Scientist: Which surface of the target, a DUF1993 domain-containing protein, does this 66-residue minibinder cover?

Target: MVSLYETSIPVFIKNLKVLAALLAKGSAHSGVTEKQLLESRIISDMGNLIYQIQRVSDTSKGLAVRAAKAEPVALEDKETTMEELQTRIERTIKILESVKESDFVAEDAEVIYVAPTKELKFTGKSYVLEFAVPNFFFHFVTAYNLLRKEGVDIGKKDYLGMA

Starting binder: VNFTPEQLARAEQLLPRYKKFKAEATGSGEDVTPAELANDDDDFDFDVDAADARLLRQYMKQKGLI

Modelled complex:
Amino acid sequence: MVSLYETSIPVFIKNLKVLAALLAKGSAHSGVTEKQLLESRIISDMGNLIYQIQRVSDTSKGLAVRAAKAEPVALEDKETTMEELQTRIERTIKILESVKESDFVAEDAEVIYVAPTKELKFTGKSYVLEFAVPNFFFHFVTAYNLLRKEGVDIGKKDYLGMA
Amino acid sequence: VNFTPEQLARAEQLLPRYKKFKAEATGSGEDVTPAELANDDDDFDFDVDAADARLLRQYMKQKGLI
Repeated sequence: MVSLYETSIPVFIKNLKVLAALLAKGSAHSGVTEKQLLESRIISDMGNLIYQIQRVSDTSKGLAVRAAKAEPVALEDKETTMEELQTRIERTIKILESVKESDFVAEDAEVIYVAPTKELKFTGKSYVLEFAVPNFFFHFVTAYNLLRKEGVDIGKKDYLGMA
Repeated sequence: VNFTPEQLARAEQLLPRYKKFKAEATGSGEDVTPAELANDDDDFDFDVDAADARLLRQYMKQKGLI
């Protein structure tokens, strides 16, 4: 039996480390400028690479707050460099590392997510498995694809953390 | 609905953040429209607590922004 903690916190920590390594390969790639990478978009009306990293970070932080009663920590969306994005990833990992499995909500507990335009009602199970995990990977894989699209020498082994 | 001075100050801090978030989420320019503010496609990605989200919604409705 896998707990909600096991399906989310250590998975996010591992993949944030993978994301940091992907960004490091982007920074080392001589065929593209940092500005070109940071401003890259899949399509003109989707957020750029900076936005995607910020959303991976916020999804991770939101999981800790809503599913594990962590205190909210403001991470302002002010990054303009790869170094600042790496710092944000490191801060996010530290937040997740502070989460105790014993603090996780029960699978049937009510989790209310209040957004500016609506409120969403989840259970602990549905919040983790149907919102937080999919949303994390939506933004994570978008970041991977932006780097790949711009010519950074990464592949599936890098994405899976097997490089 | 009447806002306290503290609520007004907080809402006035939140609105520019939300507009900036919408602009960045969609690659939009400087002026975020009422339709864009009301659009919930990226709402799940805006970092705000429940009290602030409710306050921001009330404020935007009262201002006719949504």

Colleague: It covers a helical face bearing Tyr51, Arg55, Asn135 and His139, plus the strands and loop from Tyr113 to Leu120. The binder's first and third helices contact this surface, as does its acidic loop around Asp45. Every structure and binding effect we discuss is inferred by computation, not observed.

Scientist: Take the best design so far as the parent for each mutant. What does L37I do in the binder's second helix?

Colleague: It is predicted to be neutral, so Leu37 stays. Both side chains only graze target Thr117, which probably makes their branching unimportant. Elsewhere, binder Met60 gains contact with target Pro116.

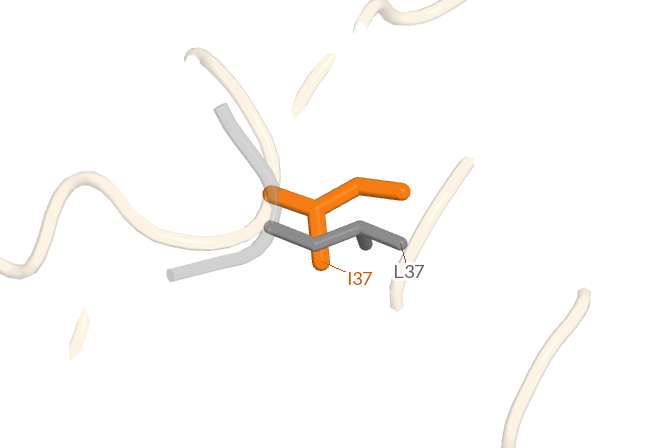
L37I, with the old side chain gray and the new orange; target residues, blue in other close-ups, are too distant to appear. The close-ups each come from a single predicted structure, whose polar contacts are dashed; only those that persist from model to model count as bonds in the text.

Scientist: What about K20Q in the first helix with F44Y in the acidic loop?

Colleague: Affinity is expected to be unchanged, and neither is kept. Position 20 skims target Asp77 either way. Tyr44 preserves the backbone hydrogen bond to target Tyr113 and rests against Leu120 and Phe131, but loses phenylalanine's packing with Tyr113 and Lys118.

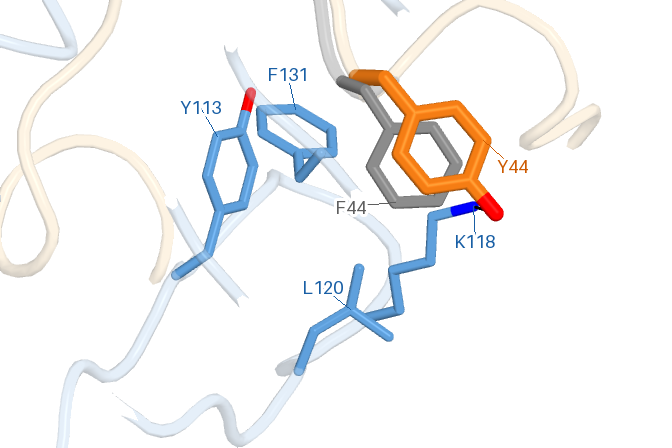
F44Y beside target Tyr113, Lys118, Leu120 and Phe131.

Scientist: And Y18E, in the first helix?

Colleague: That is predicted to be strongly deleterious, so Tyr18 stays. Its ring lies against target Pro116, while the mutant cannot be placed reliably. Aromatic rings pair well with proline, and a charged carboxylate is probably a poor replacement.

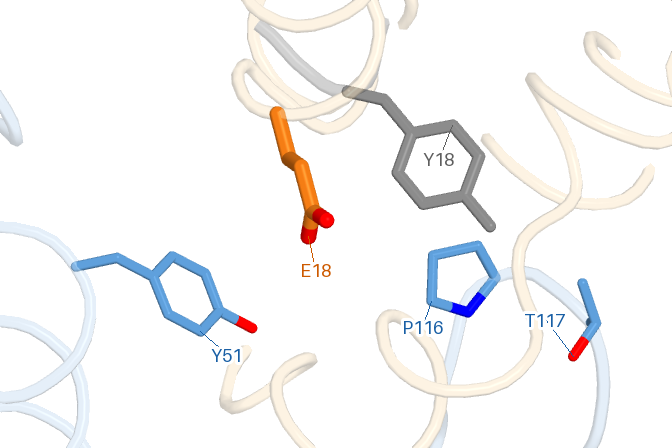
Y18E laid onto the parent's pose, with target Tyr51, Pro116 and Thr117.

Scientist: How does the loop substitution D45A fare?

Colleague: It is expected to reduce affinity and is dropped. Asp45 hydrogen-bonds to target Asn135 and His139, packs against Arg55 and His139, and bonds to Arg55 through its backbone. The mutant's pose is uncertain, but a methyl group cannot supply side-chain hydrogen bonds, a likely reason for the loss.

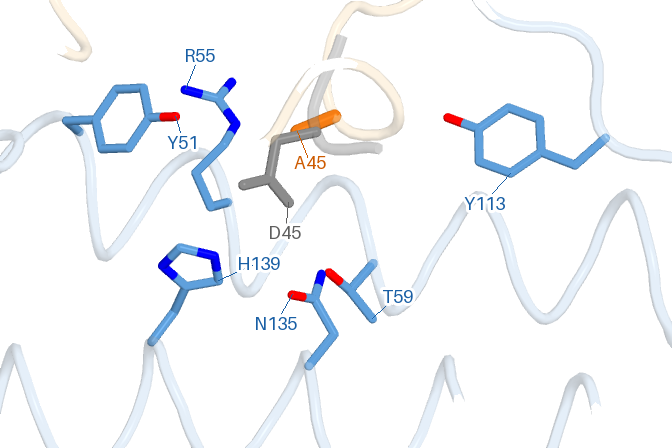
D45A among target Tyr51, Arg55, Thr59, Tyr113, Asn135 and His139.

Scientist: Suppose D40S in the loop comes with A53Q in the third helix.

Colleague: The pair is predicted to be deleterious, and the parent stands. Ser40 gives up aspartate's salt bridge and packing with target Lys118. Gln53 keeps alanine's contacts with target Val114, Ala115 and Pro116, adding a hydrogen bond to the Val114 backbone. Binder Phe44 and Leu56 also lose some packing, and neither substitution can be blamed alone.

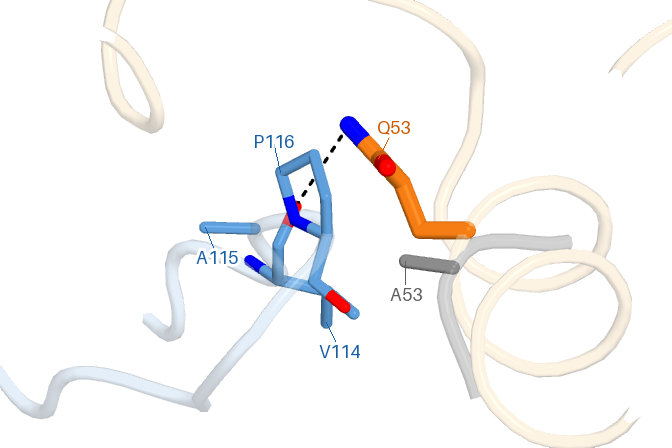
A53Q beside target Val114, Ala115 and Pro116.

Scientist: What happens with E24Y and A25Q, neighbours in the first helix?

Colleague: Together they are expected to reduce affinity, so both are discarded. In the parent, Glu24 sits near the like-charged target Asp77, while Ala25 touches target Tyr51 and forms a backbone-to-backbone hydrogen bond with Gly47. Larger residues may crowd that close approach, though the mutant has no dependable pose to show it.

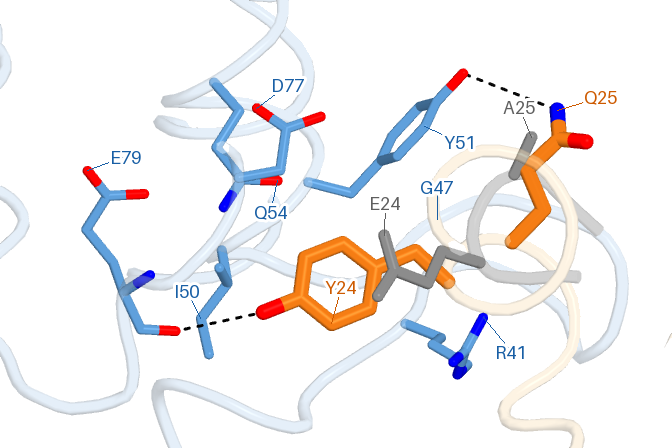
E24Y and A25Q with target residues including Arg41, Gly47, Tyr51 and Asp77.

Scientist: And E24D with F44E?

Colleague: This mutant is predicted to be beneficial and becomes the parent. The shorter Asp24 leaves target Asp77 and meets Tyr51. Glu44 keeps the backbone bond to target Tyr113, loses Leu120 and forms a salt bridge with Lys118. Binder Asp40 and Phe46 also gain backbone hydrogen bonds to target Lys118 and Tyr113, respectively. Better charge matching may help at either substituted site.

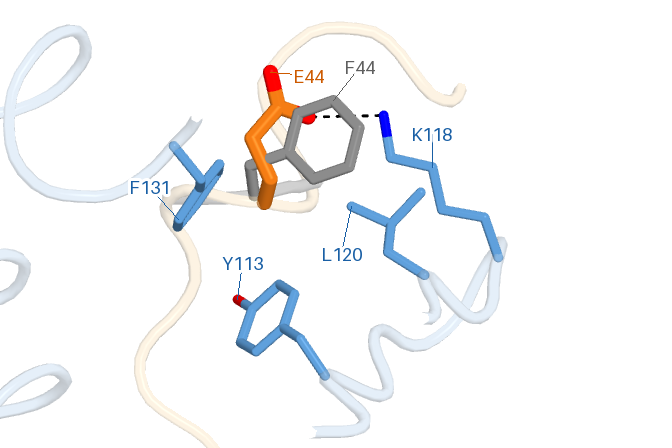
F44E beside target Tyr113, Lys118, Leu120 and Phe131.

Scientist: What about T26R in the first helix with D49P just before the third?

Colleague: They are expected to enhance affinity, and both carry forward. Arg26, like threonine, only brushes target Arg41, Ser44, Asp45 and Met46. Asp49 has no stable partner, whereas Pro49 rests on target Pro72, and binder Asp47 gains a salt bridge with target Arg66. Binder Glu44 loses its packing with target Lys118. Proline may steady the loop, but its contribution is not isolated.

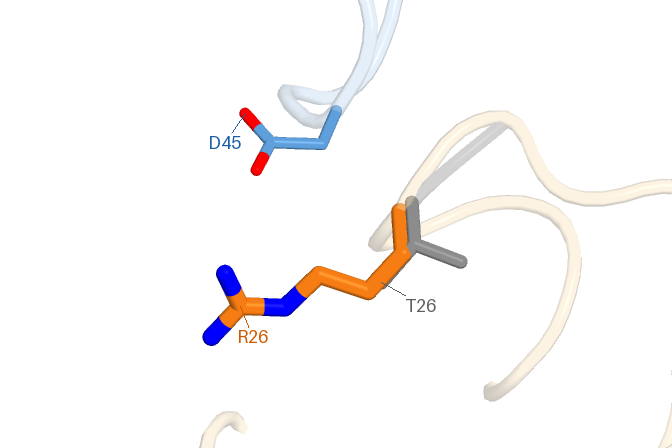
T26R near target Asp45.

Scientist: How do F21L in the first helix and G27W just beyond it fare?

Colleague: They are predicted to be strongly deleterious and are left behind. Leu21 still meets target Tyr51 and Arg55, and Trp27, like glycine, hardly reaches target Arg41 and Ser44. Binder Asp45 stops packing against target His139, although binder Asp43 gains a backbone bond to target Tyr113. Losing an aromatic face or glycine's flexibility could matter, but the contacts don't explain so large an effect.

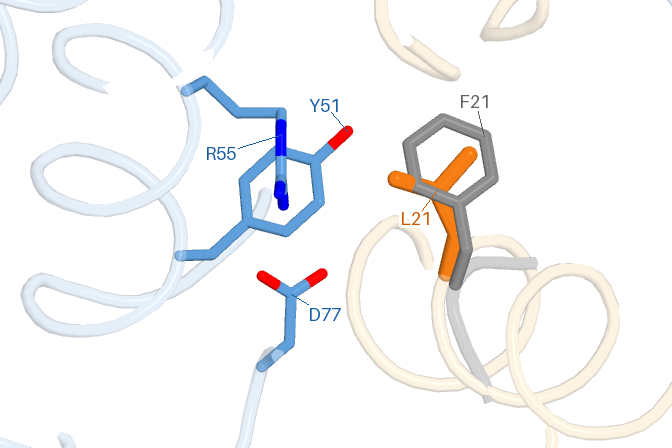
F21L with target Tyr51, Arg55 and Asp77.

Scientist: And R26N with A50L, in the third helix?

Colleague: A large reduction in affinity is expected, so the parent stays. Position 26 remains peripheral, and Leu50 contacts target Val114 as alanine does. Binder Asp40 shifts its packing from target Lys118 to Thr117, while binder Glu44 regains packing there with Lys118. Leucine may be too bulky, but the contacts leave the cause open.

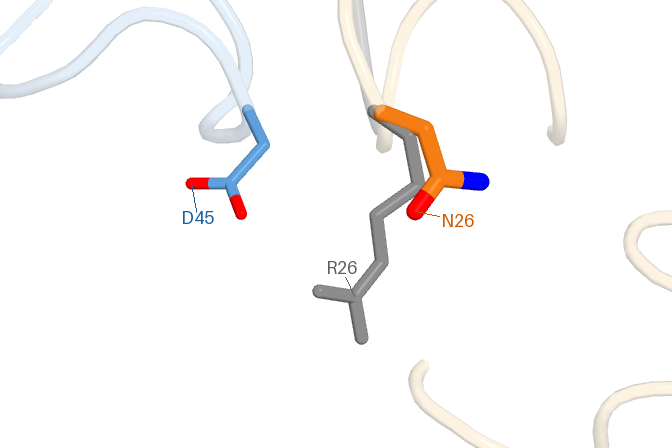
R26N near target Asp45.

Scientist: What does D40P do on its own?

Colleague: It is predicted to be beneficial and joins the parent. Pro40 retains the backbone hydrogen bond to target Lys118 without aspartate's packing, and binder Glu44 now lies against that lysine. Proline restricts the backbone, so it may hold the loop in a suitable shape.

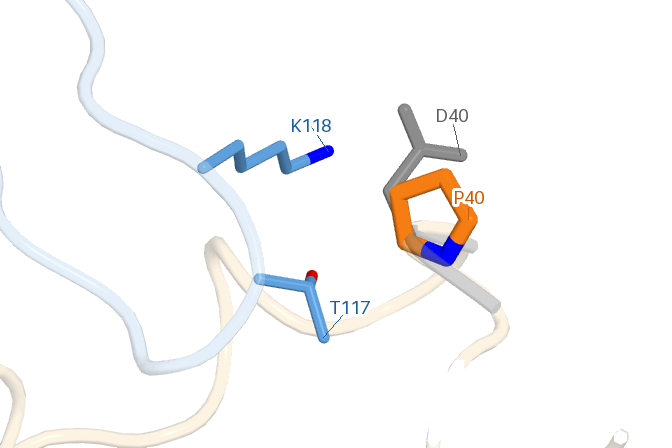
D40P beside target Thr117 and Lys118.

Scientist: What if E44D shortens that loop side chain?

Colleague: The prediction is neutral, and Glu44 stays. Asp44 keeps the backbone bond to target Tyr113, the salt bridge with Lys118 and the contact with Phe131, losing only packing with Lys118. Binder Asp43 adds a backbone bond to target Tyr113. Either length seems adequate.

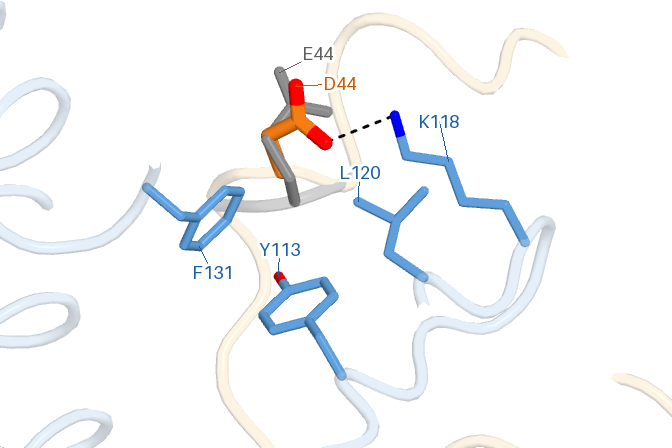
E44D with target Tyr113, Lys118, Leu120 and Phe131.

Scientist: And R26K with E44Q?

Colleague: These are predicted to be neutral too, and neither is adopted. Lys26 stays at the interface's fringe. Gln44 swaps the salt bridge with target Lys118 for a hydrogen bond and keeps Tyr113 and Phe131, suggesting that the charge is dispensable. Elsewhere, binder Ala53 gains packing with target Pro116, and binder Asp45 loses it with target His139.

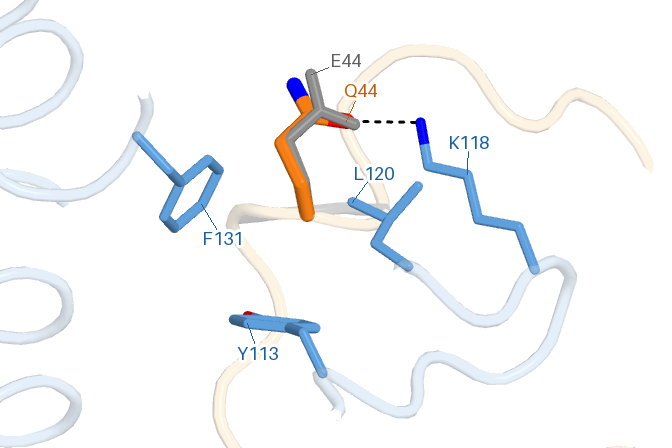
E44Q with target Tyr113, Lys118, Leu120 and Phe131.

Scientist: How about N39S in the loop with A53N?

Colleague: That combination is expected to reduce affinity and is dropped. Position 39 grazes target Thr117 either way. Asn53 adds a hydrogen bond to the target's Val114 backbone and reaches Pro116, but binder Phe46 loses its backbone bond to target Tyr113, and packing changes at binder Asp43 and Glu44. As with Gln53, extra bulk may disturb the loop, though both mutants carry a second substitution.

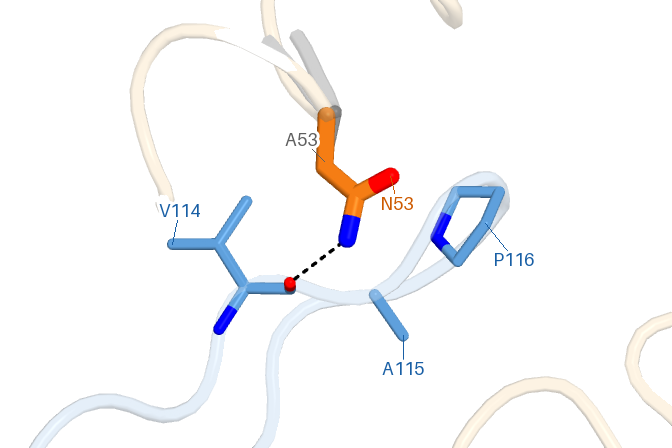
A53N beside target Val114, Ala115 and Pro116.

Scientist: What does E30G do, in the loop after the first helix?

Colleague: It is expected to leave affinity about the same, so Glu30 remains. Neither residue has a lasting contact with the target, which plausibly explains the indifference.

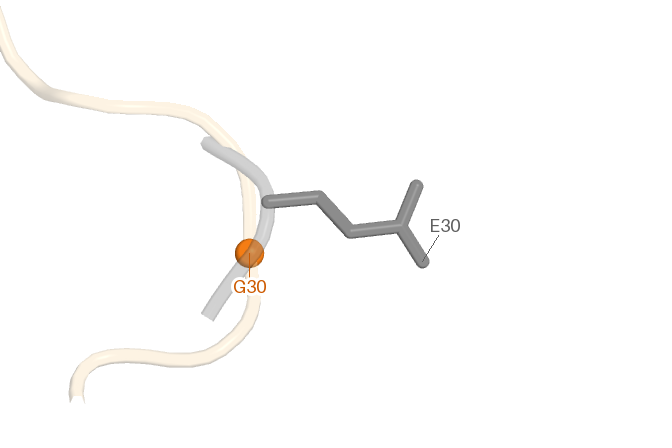
E30G, with no target residue near enough to be drawn.

Scientist: And D45L?

Colleague: Leucine is predicted to be strongly deleterious and is not kept. It touches target Phe131 but loses all of aspartate's interactions with Arg55, Asn135 and His139. The backbone bond from binder Phe46 to target Tyr113 goes too. Hydrophobic contact apparently cannot replace this polar network.

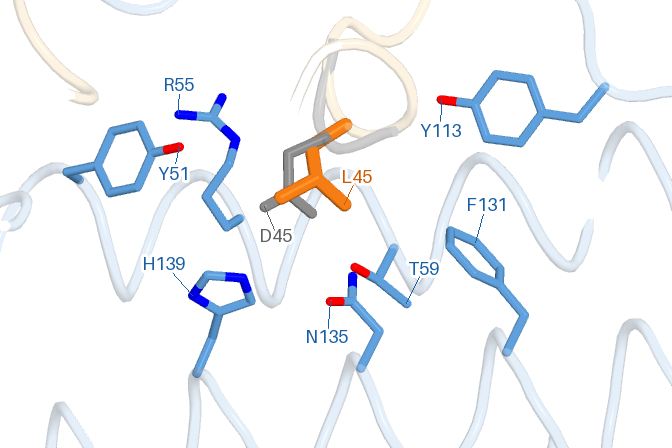
D45L among target residues including Arg55, Tyr113, Phe131, Asn135 and His139.

Scientist: What about Y18W together with D45F?

Colleague: They are expected to reduce affinity sharply, leaving the parent in place. No trustworthy pose emerges, so new contacts are unknown. Phenylalanine cannot reproduce aspartate's side-chain hydrogen bonds to target Asn135 and His139, and whether tryptophan could replace tyrosine against target Pro116 remains unresolved.

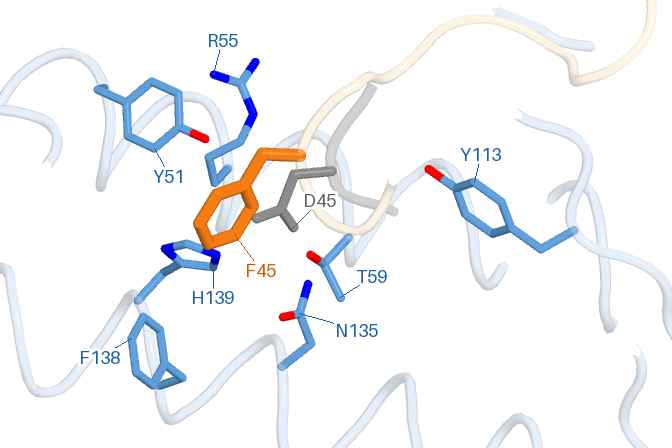
D45F among target residues including Arg55, Asn135, Phe138 and His139.

Scientist: And D24I with R57Q, in the third helix?

Colleague: This mutant is predicted to be strongly deleterious and is set aside. Asp24 only skirts the target in this parent, whereas Ile24 packs against target Tyr51 and bonds to Arg41 through its backbone. Gln57 still touches target Pro116, but trades arginine's hydrogen bond to the Ala115 backbone for one to the Pro116 backbone and loses the salt bridge with Glu119. That lost charge pair is a plausible cause, though not an isolated one.

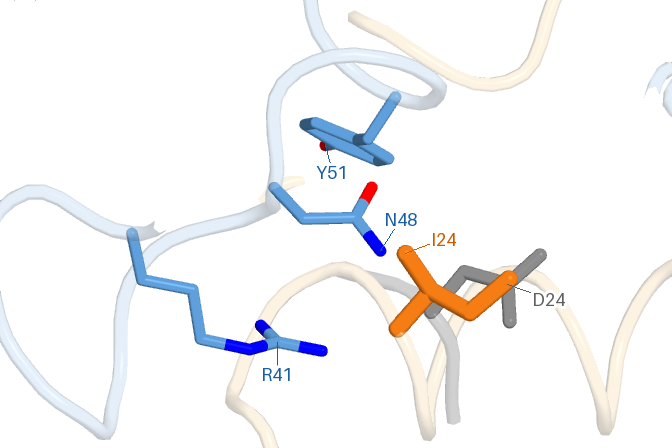
D24I near target Arg41, Asn48 and Tyr51.

Scientist: Which design comes out best overall?

Colleague: The one carrying E24D, T26R, D40P, F44E and D49P. Together they are predicted to be strongly beneficial relative to the start, and the interface is modelled with confidence.

Final binder: VNFTPEQLARAEQLLPRYKKFKADARGSGEDVTPAELANPDDDEDFDVPAADARLLRQYMKQKGLI

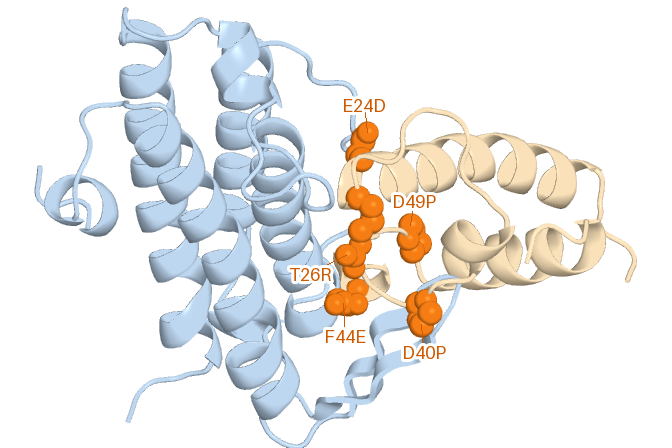
The final complex, with the target pale blue, the binder pale orange and side chains that differ from the start as orange spheres.

Scientist: So what does this target want from a binder?

Colleague: The predictions favor a polar loop centred on binder Asp45, which engages target Arg55, Asn135 and His139. Alongside it, binder Asp43 hydrogen-bonds to target Thr117, and binder Asp47 pairs with target Lys61 and Arg66, though neither is varied here. Position 44 accepts glutamate, aspartate or glutamine, each keeping the backbone bond to target Tyr113. Proline is favored at 40, and at 49 in company with Arg26.

On the binder's helices, they favor Tyr18 against target Pro116. Paired substitutions more tentatively support an aromatic Phe21 against target Tyr51 and Arg55, small residues at 25, 50 and 53, and a positive Arg57 facing target Glu119. Binder positions 30 and 37 look tolerant. The clearest things to avoid are a nonpolar side chain at 45 and glutamate at 18, followed by added bulk where the binder's alanines sit close to the target.